# A nanobody against a bacterial SCP2 domain

The target is a bacterial SCP2 domain-containing protein: MYENAKQVFEEKIATKIKTDPSKAKAIGALVVFHITGAQQGDWTLDCSKEPAILAEGGTEGAKVEVTMSEEDFVKLANGGLNPQMAFLGGKLKVKGDMGLAIKLGQILT

The starting design is a nanobody of 114 residues: QVQLVETGGGLVQPGGSLRLSCTASGFTVSSYPSTWYRQAPGKQRELVAVITNGDSETNYTDSVRGRFTISRDNTKNMVYLQMNSLKPEDTAVYYCNVGFNPSWGQGTQVTVSS

The two are predicted to dock like this:
């Protein structure tokens, strides 16, 4: 079980892009995550690179931006929140290319 | 090899109803969440409805809430979208998905026109 957003990015997502690079390649674009809450912060997943690059901090020009609270993001990563339910319920907000956001689900879950 | 085949679309008048069906082969639909998306001309594909695996919770985008119903028949390995009180703004190609399958079917065209 992951306890915070940093663990999710550095352990779950970093491992997923290393062990199955085809999912990041299918996105092929720059993605930014806006994590809100007490330990708010931005994270960048650059799938335009091979291998994809994960970095703490935001950037401009992302094709997809995802906004979630840290609590909901951790719950999603632990299997306690379905991403499509979260999107329709307003807990997961997407700005930009929806087609790429759908593919991002394979990396986040 | 996963295949998704959407059927049941057509031309209807405003206020009409259609039932869309989704057949998934190579996939057990009860093991994954199932979704319907739609794409209108010139617009991005948007999520319309979701049904979770296990407890079968559902949710819908606001513009269809109360009019559309997603359901699943595990014995037939099928997913459905019942669309009632159709409006011209519902005109789109409709796609199902099971899990986060990266492959899309051809979709089924729904046209609501007076």
């Amino acid at each position: 079980m992951y306890e915070n957003a940093k663990q999710v990015f550095e352990e779950k997502i970093a491992t997923k892009i290393k062990t199955d690079p085809s999912k990041a390649k299918a996105i092929g674009a720059l993605v930014v995550f806006h994590i809100t809450g007490a330990q708010q912060g931005d994270w960048t997943l650059d799938c335009s690179k091979e291998p994809a690059i994960l970095a703490e901090g935001g950037t401009e020009g992302a094709k997809v931006e995802v906004t979630m609270s840290e609590e909901d993001f951790v719950k999603l990563a632990n299997g306690g929140l379905n991403p499509q339910m979260a999107f329709l319920g307003g807990k997961l907000k997407v700005k930009g290319d929806m087609g790429l956001a759908i593919k991002l689900g394979q990396i986040l879950t | 090899q996963v295949q998704l085949v959407e059927t049941g679309g057509g031309l209807v008048q405003p206020g009409g109803s259609l039932r869309l069906s989704c057949t998934a082969s190579g996939f057990t639909v009860s093991s994954y969440p199932s979704t319907w998306y739609r794409q209108a001309p010139g617009k991005q594909r948007e999520l319309v409805a979701v049904i979770t695996n296990g407890d079968s919770e559902t949710n819908y985008t606001d513009s269809v809430r109360g009019r559309f119903t997603i359901s699943r028949d595990n014995t037939k390995n099928m997913v459905y979208l019942q669309m009632n009180s159709l409006k011209p703004e519902d005109t789109a190609v409709y796609y199902c998905n099971v899990g986060f399958n990266p492959s899309w079917g051809q979709g089924t065209q729904v046209t609501v026109s007076s």

The nanobody meets a mostly helical surface with its framework as well as its CDR loops. Its Leu47, Val50 and Asn59 gather around target Gln84, Met85 and Leu88, while Tyr37 and Trp104 rest on target Ile102. Binder Phe100 lies against target Pro83, Gln84 and Gly105. Residues are numbered sequentially along each chain, and all mutations are in the binder. Every structure and outcome here is a computational estimate, and none has been measured.

## Step 1. Pro33 to Thr

Pro33 to Thr, compared with the starting design, produces tighter predicted binding. In CDR1, proline only grazes target Asn82 and has no side-chain polar group to offer it. Threonine brings a hydroxyl and forms a hydrogen bond with that residue, which plausibly explains the gain. This variant becomes the working design.

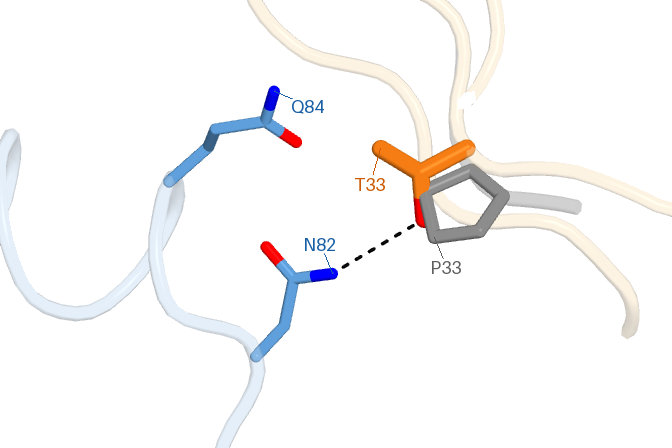
Pro33 to Thr beside target Asn82 and Gln84, with the old side chain gray, the new one orange and target residues blue. Throughout, dashed lines are the polar contacts of just the one model drawn; the text counts only contacts that most of the models share.

## Step 2. Tyr32 to Lys and Thr52 to Leu

The variant with Tyr32 to Lys and Thr52 to Leu is predicted to be a better binder than the working design. Position 32 in CDR1 makes no lasting contact in either form. In CDR2, threonine touches target Met85, whereas the longer, nonpolar leucine also reaches target Asn82. That wider packing may be the cause, although neither mutation is tested alone. Both are carried forward.

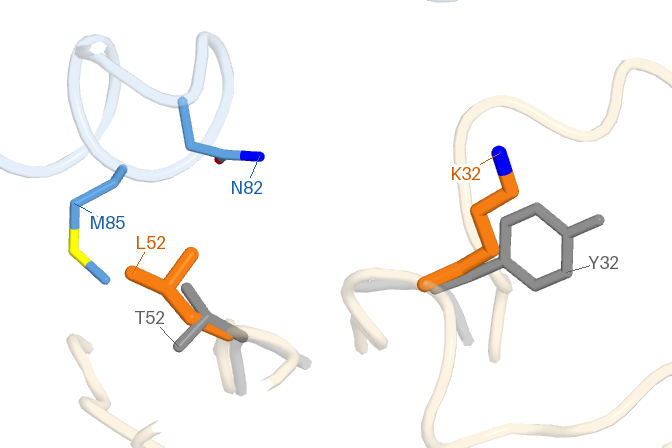
Thr52 to Leu and Tyr32 to Lys, with target Asn82 and Met85.

## Step 3. Leu52 to Ile and Asn59 to Val

Judged against the working design, Leu52 to Ile with Asn59 to Val confers greatly diminished predicted binding. The original CDR2 pair covers target Asn82, Met85 and Leu88, but the variant cannot be placed reliably. Both new side chains branch near the backbone and may fit this patch poorly. Neither is kept.

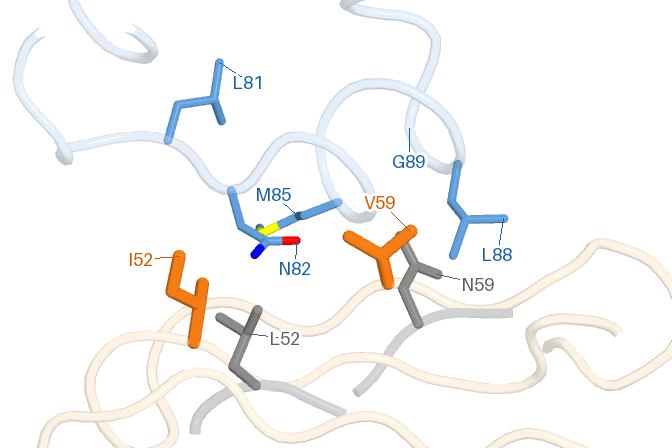
Asn59 to Val and Leu52 to Ile, with target Asn82, Met85 and Leu88.

## Step 4. Thr33 to Asp and Pro102 to Gly

Thr33 to Asp with Pro102 to Gly produces looser modelled binding than the working design. Aspartate retains the hydrogen bond to target Asn82, and glycine in CDR3 brushes target Gln106 as proline does. Binder Arg45 gains contact with target Ile102, but Tyr37 loses the working design's hydrogen bond to target Gln84, and Phe100 leaves target Pro83. A more flexible CDR3 could be responsible. The pair is dropped.

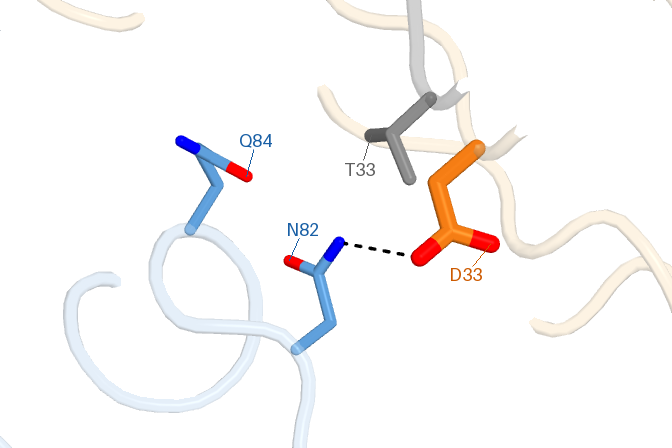
Thr33 to Asp, with target Asn82 and Gln84.

## Step 5. Val50 to Ile and Thr58 to Arg

The variant with Val50 to Ile and Thr58 to Arg is expected to be a much worse binder than the working design. In CDR2, isoleucine adds target Gln84 to valine's contacts with Met85 and Leu88, while position 58 still only skims target Met85. Binder Thr33, Thr35 and Glu57 lose their respective contacts with target Asn82, Gln84 and Met85, suggesting a shifted fit. Both mutations are discarded.

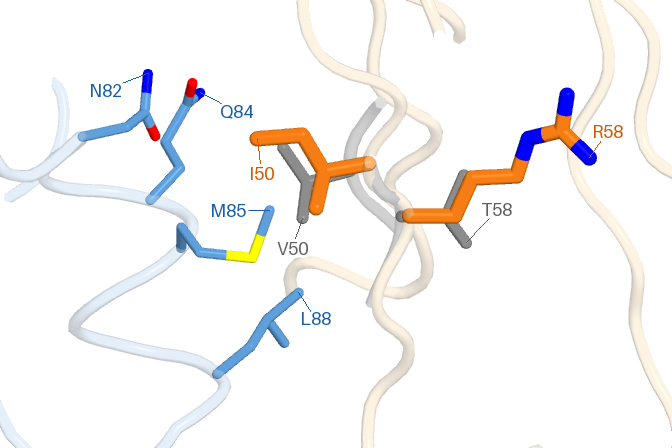
Val50 to Ile and Thr58 to Arg, with target Asn82, Gln84, Met85 and Leu88.

## Step 6. Asn59 to Leu and Phe100 to Thr

Against the working design, Asn59 to Leu with Phe100 to Thr confers sharply reduced predicted binding. No dependable arrangement of the complex emerges. Threonine is probably too small to replace the CDR3 ring across target Pro83, Gln84 and Gly105, but the mutation at 59 may also contribute. Neither is retained.

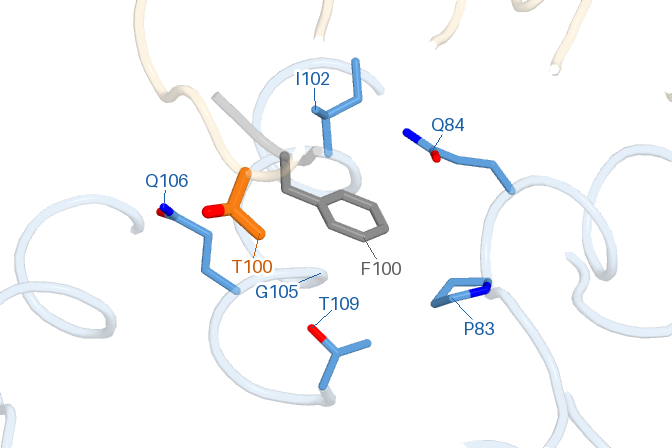
Phe100 to Thr, overlaid on the earlier design's pose, with target Pro83, Gln84, Ile102 and Gly105.

## Step 7. Leu52 to Glu and Gly99 to Ile

Leu52 to Glu with Gly99 to Ile produces far looser computed binding than the working design. The variant's position on the target is uncertain. Glutamate would put a charge where leucine meets target Met85, and isoleucine would add bulk where CDR3 lightly touches target Gln84. Either could be costly, and both are set aside.

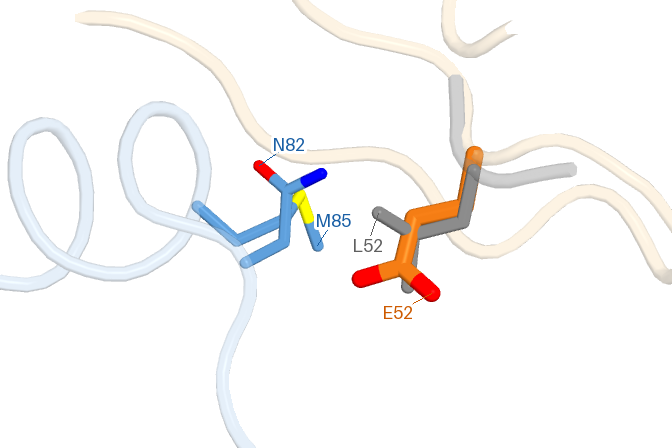
Leu52 to Glu, with target Asn82 and Met85.

## Step 8. Asn59 to Asp and Gly99 to Lys

The variant with Asn59 to Asp and Gly99 to Lys is predicted to be a far worse binder than the working design. Aspartate stays against target Met85 and Leu88, nonpolar neighbors that probably suit a charge poorly. Lysine finds no stable partner. Binder Thr33 and Tyr37 lose their hydrogen bonds, and Glu57 leaves target Met85. The working design stands.

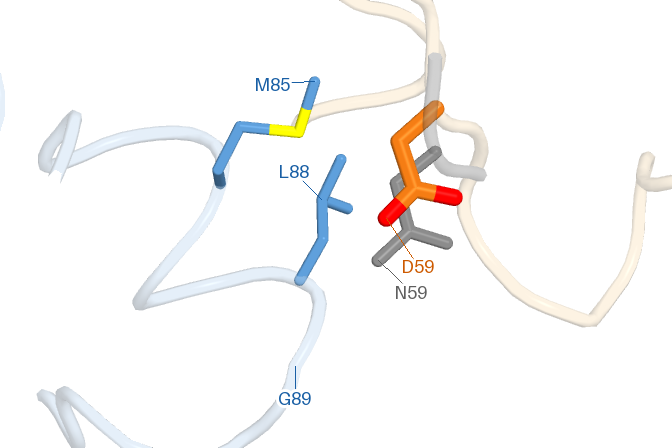
Asn59 to Asp, with target Met85, Leu88 and Gly89.

## Step 9. Asn59 to Tyr

Judged against the working design, Asn59 to Tyr confers greatly diminished modelled binding. Asparagine fits against target Met85 and Leu88, whereas the tyrosine variant has no trustworthy placement, perhaps because the ring lacks room. This mutation, which is not kept, shows that position 59 is sensitive on its own.

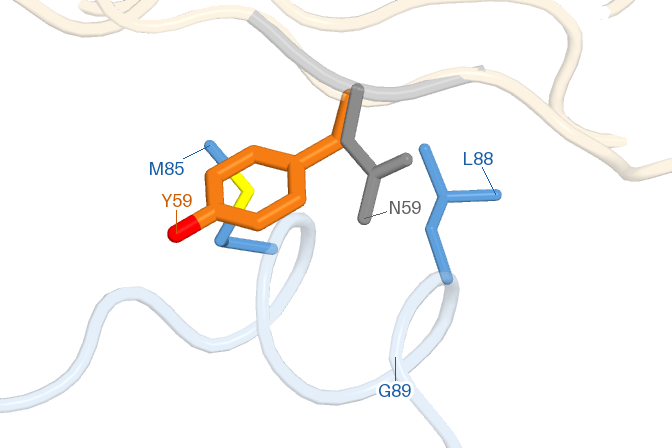
Asn59 to Tyr, overlaid on the earlier design's pose, with target Met85, Leu88 and Gly89.

## Step 10. Leu52 to Val and Phe100 to Ile

Leu52 to Val with Phe100 to Ile produces looser predicted binding than the working design. Valine preserves contact with target Asn82 and Met85. Isoleucine touches target Gly105 and Gln106 but gives up Pro83 and Gln84, and binder Tyr37 loses its hydrogen bond. The missing ring is a likely, though unisolated, cause. Neither mutation is adopted.

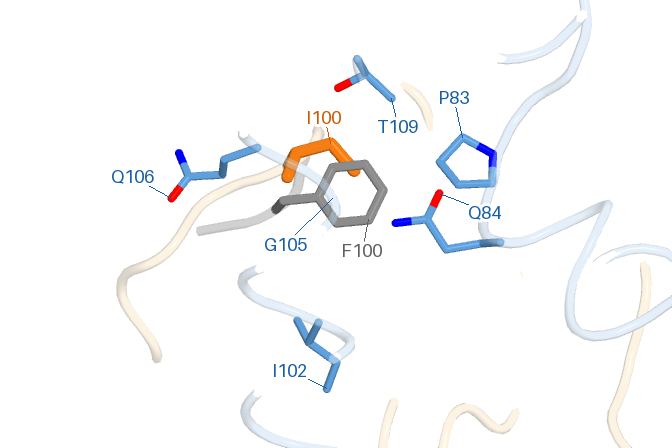
Phe100 to Ile, with target Pro83, Gln84, Gly105 and Gln106.

## Step 11. Val50 to Ile

The Val50 to Ile variant is computed to be a much worse binder than the working design. As in step 5, isoleucine reaches target Gln84 while binder Thr35 loses it, and binder Thr33 no longer bonds to target Asn82. One extra carbon thus does harm without Arg58, apparently by displacing neighboring contacts. Valine stays.

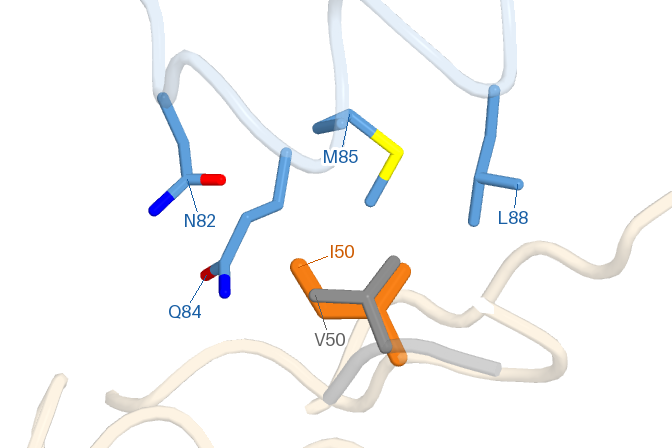
Val50 to Ile, with target Asn82, Gln84, Met85 and Leu88.

## Step 12. Thr33 to Ile and Leu52 to Val

Relative to the working design, Thr33 to Ile with Leu52 to Val confers much weaker predicted binding. The complex cannot be modelled with confidence. Valine keeps its contacts in step 10, so suspicion falls on isoleucine, whose side chain cannot hydrogen-bond to target Asn82, though the two may act together. Both are dropped.

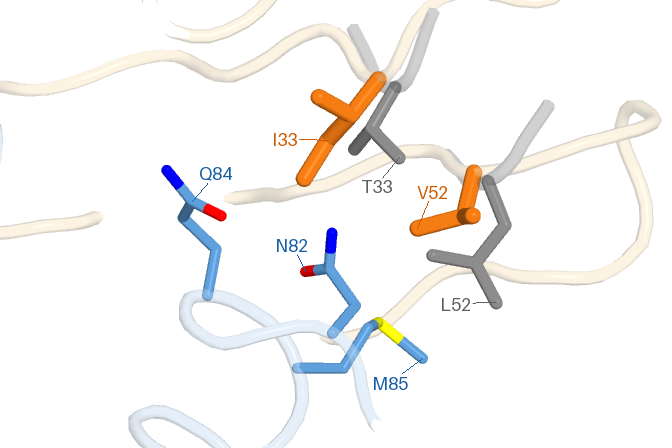
Leu52 to Val and Thr33 to Ile, with target Asn82, Gln84 and Met85.

## Step 13. Asn59 to Lys and Phe100 to Val

Asn59 to Lys with Phe100 to Val produces far looser expected binding than the working design. There is no reliable structure to explain why. Lysine would bring a long, charged chain to target Met85 and Leu88, and valine would cover less surface than phenylalanine. The working design is unchanged.

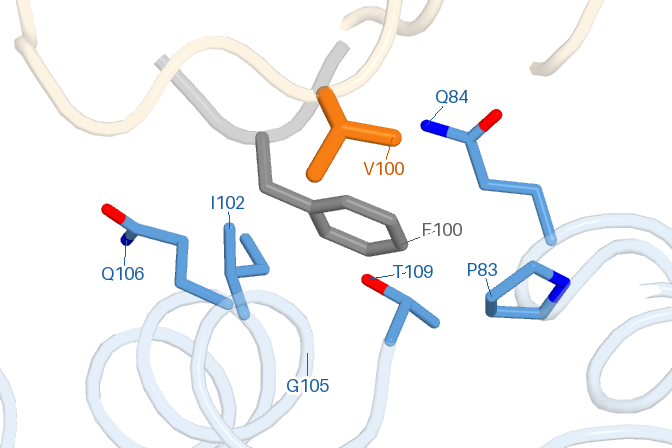
Phe100 to Val, with target Pro83, Gln84, Ile102 and Gly105.

## Step 14. Ser56 to Gly and Gly99 to Asn

The variant with Ser56 to Gly and Gly99 to Asn is predicted to be a better binder than the working design. Position 56 in CDR2 has no persistent contact before or after. Position 99 goes from a glancing touch to a backbone hydrogen bond with target Gln84. Asparagine may steady CDR3 in a useful shape, although Gly56 could also help. Both join the working design.

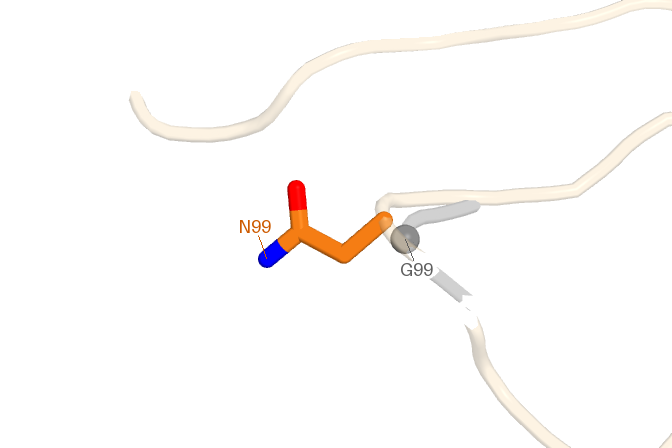
Gly99 to Asn, with no target residue near enough to be drawn.

## Step 15. Leu52 to Ile and Phe100 to Tyr

Judged against the new working design, Leu52 to Ile with Phe100 to Tyr confers greatly diminished computed binding. Isoleucine keeps leucine's partners. Tyrosine hydrogen-bonds to target Asn82 and reaches Thr109, but leaves target Ile102, which phenylalanine now touches. Binder Asn99 also loses its backbone bond, so the added hydroxyl may pull CDR3 out of place. The pair is rejected.

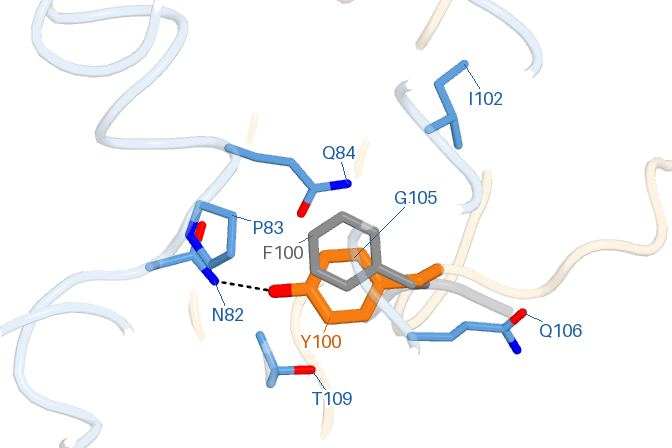
Phe100 to Tyr, with target Asn82, Gln84, Ile102 and Thr109.

## Step 16. Pro102 to Asp

Pro102 to Asp, compared with the working design, produces roughly equivalent predicted binding. Proline rests on target Gln106, whereas aspartate lies against the oppositely charged target Lys103. Binder Phe100 gains a backbone hydrogen bond to target Gln106. The exchanges seem to balance, and proline is retained.

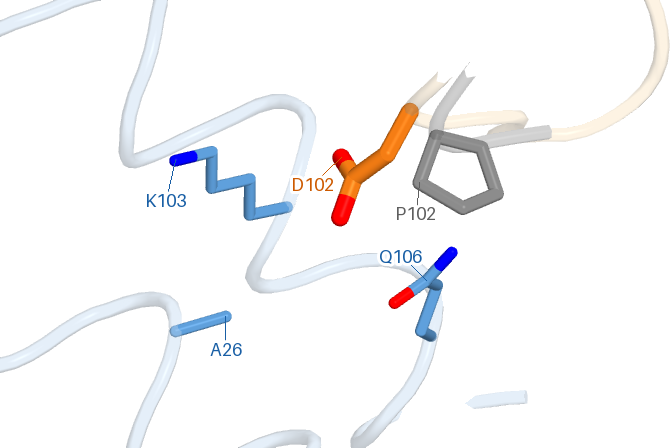
Pro102 to Asp, with target Ala26, Lys103 and Gln106.

## Step 17. Ser34 to Asn and Pro102 to Asp

The variant with Ser34 to Asn and Pro102 to Asp is modelled as about as good a binder as the working design. Neither residue at CDR1 position 34 engages the target consistently. Aspartate only grazes target Gln106, a loss perhaps offset by the backbone bond that binder Phe100 again gains there. Neither mutation is carried forward.

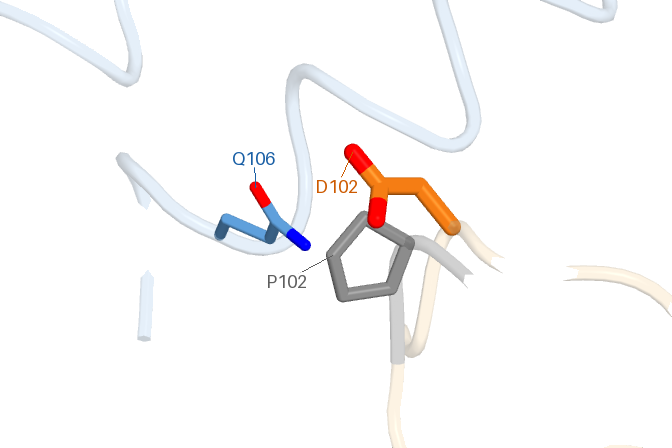
Pro102 to Asp, with target Gln106.

## The resulting design and the target's preferences

The best design comes from step 14 and is predicted to bind far better than the start. It carries Tyr32 to Lys, Pro33 to Thr, Thr52 to Leu, Ser56 to Gly and Gly99 to Asn: QVQLVETGGGLVQPGGSLRLSCTASGFTVSSKTSTWYRQAPGKQRELVAVILNGDGETNYTDSVRGRFTISRDNTKNMVYLQMNSLKPEDTAVYYCNVNFNPSWGQGTQVTVSS

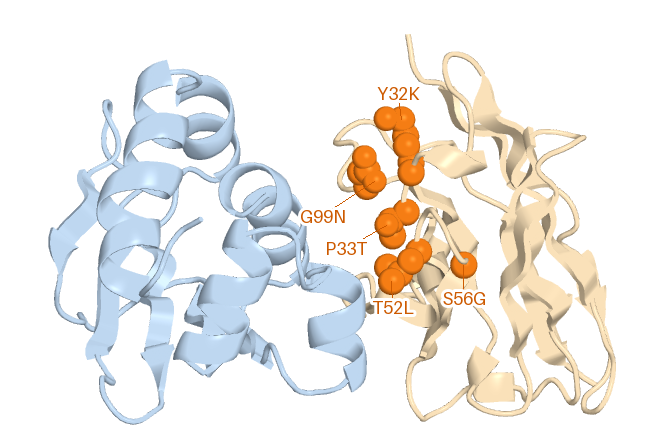
The whole final complex, with the target pale blue, the binder pale orange and side chains that differ from the start as orange spheres.

The predictions favor a close fit around target Gln84, Met85 and Leu88, supplied by valine at binder position 50, leucine at 52 and a compact, neutral asparagine at 59. In CDR3 they favor Asn99, with its backbone bond to target Gln84, and a nonpolar ring at 100 spanning target Pro83, Gln84, Ile102 and Gly105. Small, polar threonine is preferred at 33, although its bond to target Asn82 is not among the final contacts.

The framework, never varied here, carries much of the remaining interface. Binder Tyr37 and Trp104 cover target Ile102, Leu47 meets target Phe87 and Leu88, and Gln44 bonds to the backbone of target Gly96 and Met98.

Binder position 102 tolerates aspartate, but the predictions argue against extra bulk at 50 and tyrosine at 59. On evidence from paired mutations only, they also disfavor charge at 52, 59 or 99 and the tested replacements of Phe100. A new contact appears to be a poor trade when it disturbs the existing hydrogen bonds to target Asn82 or Gln84.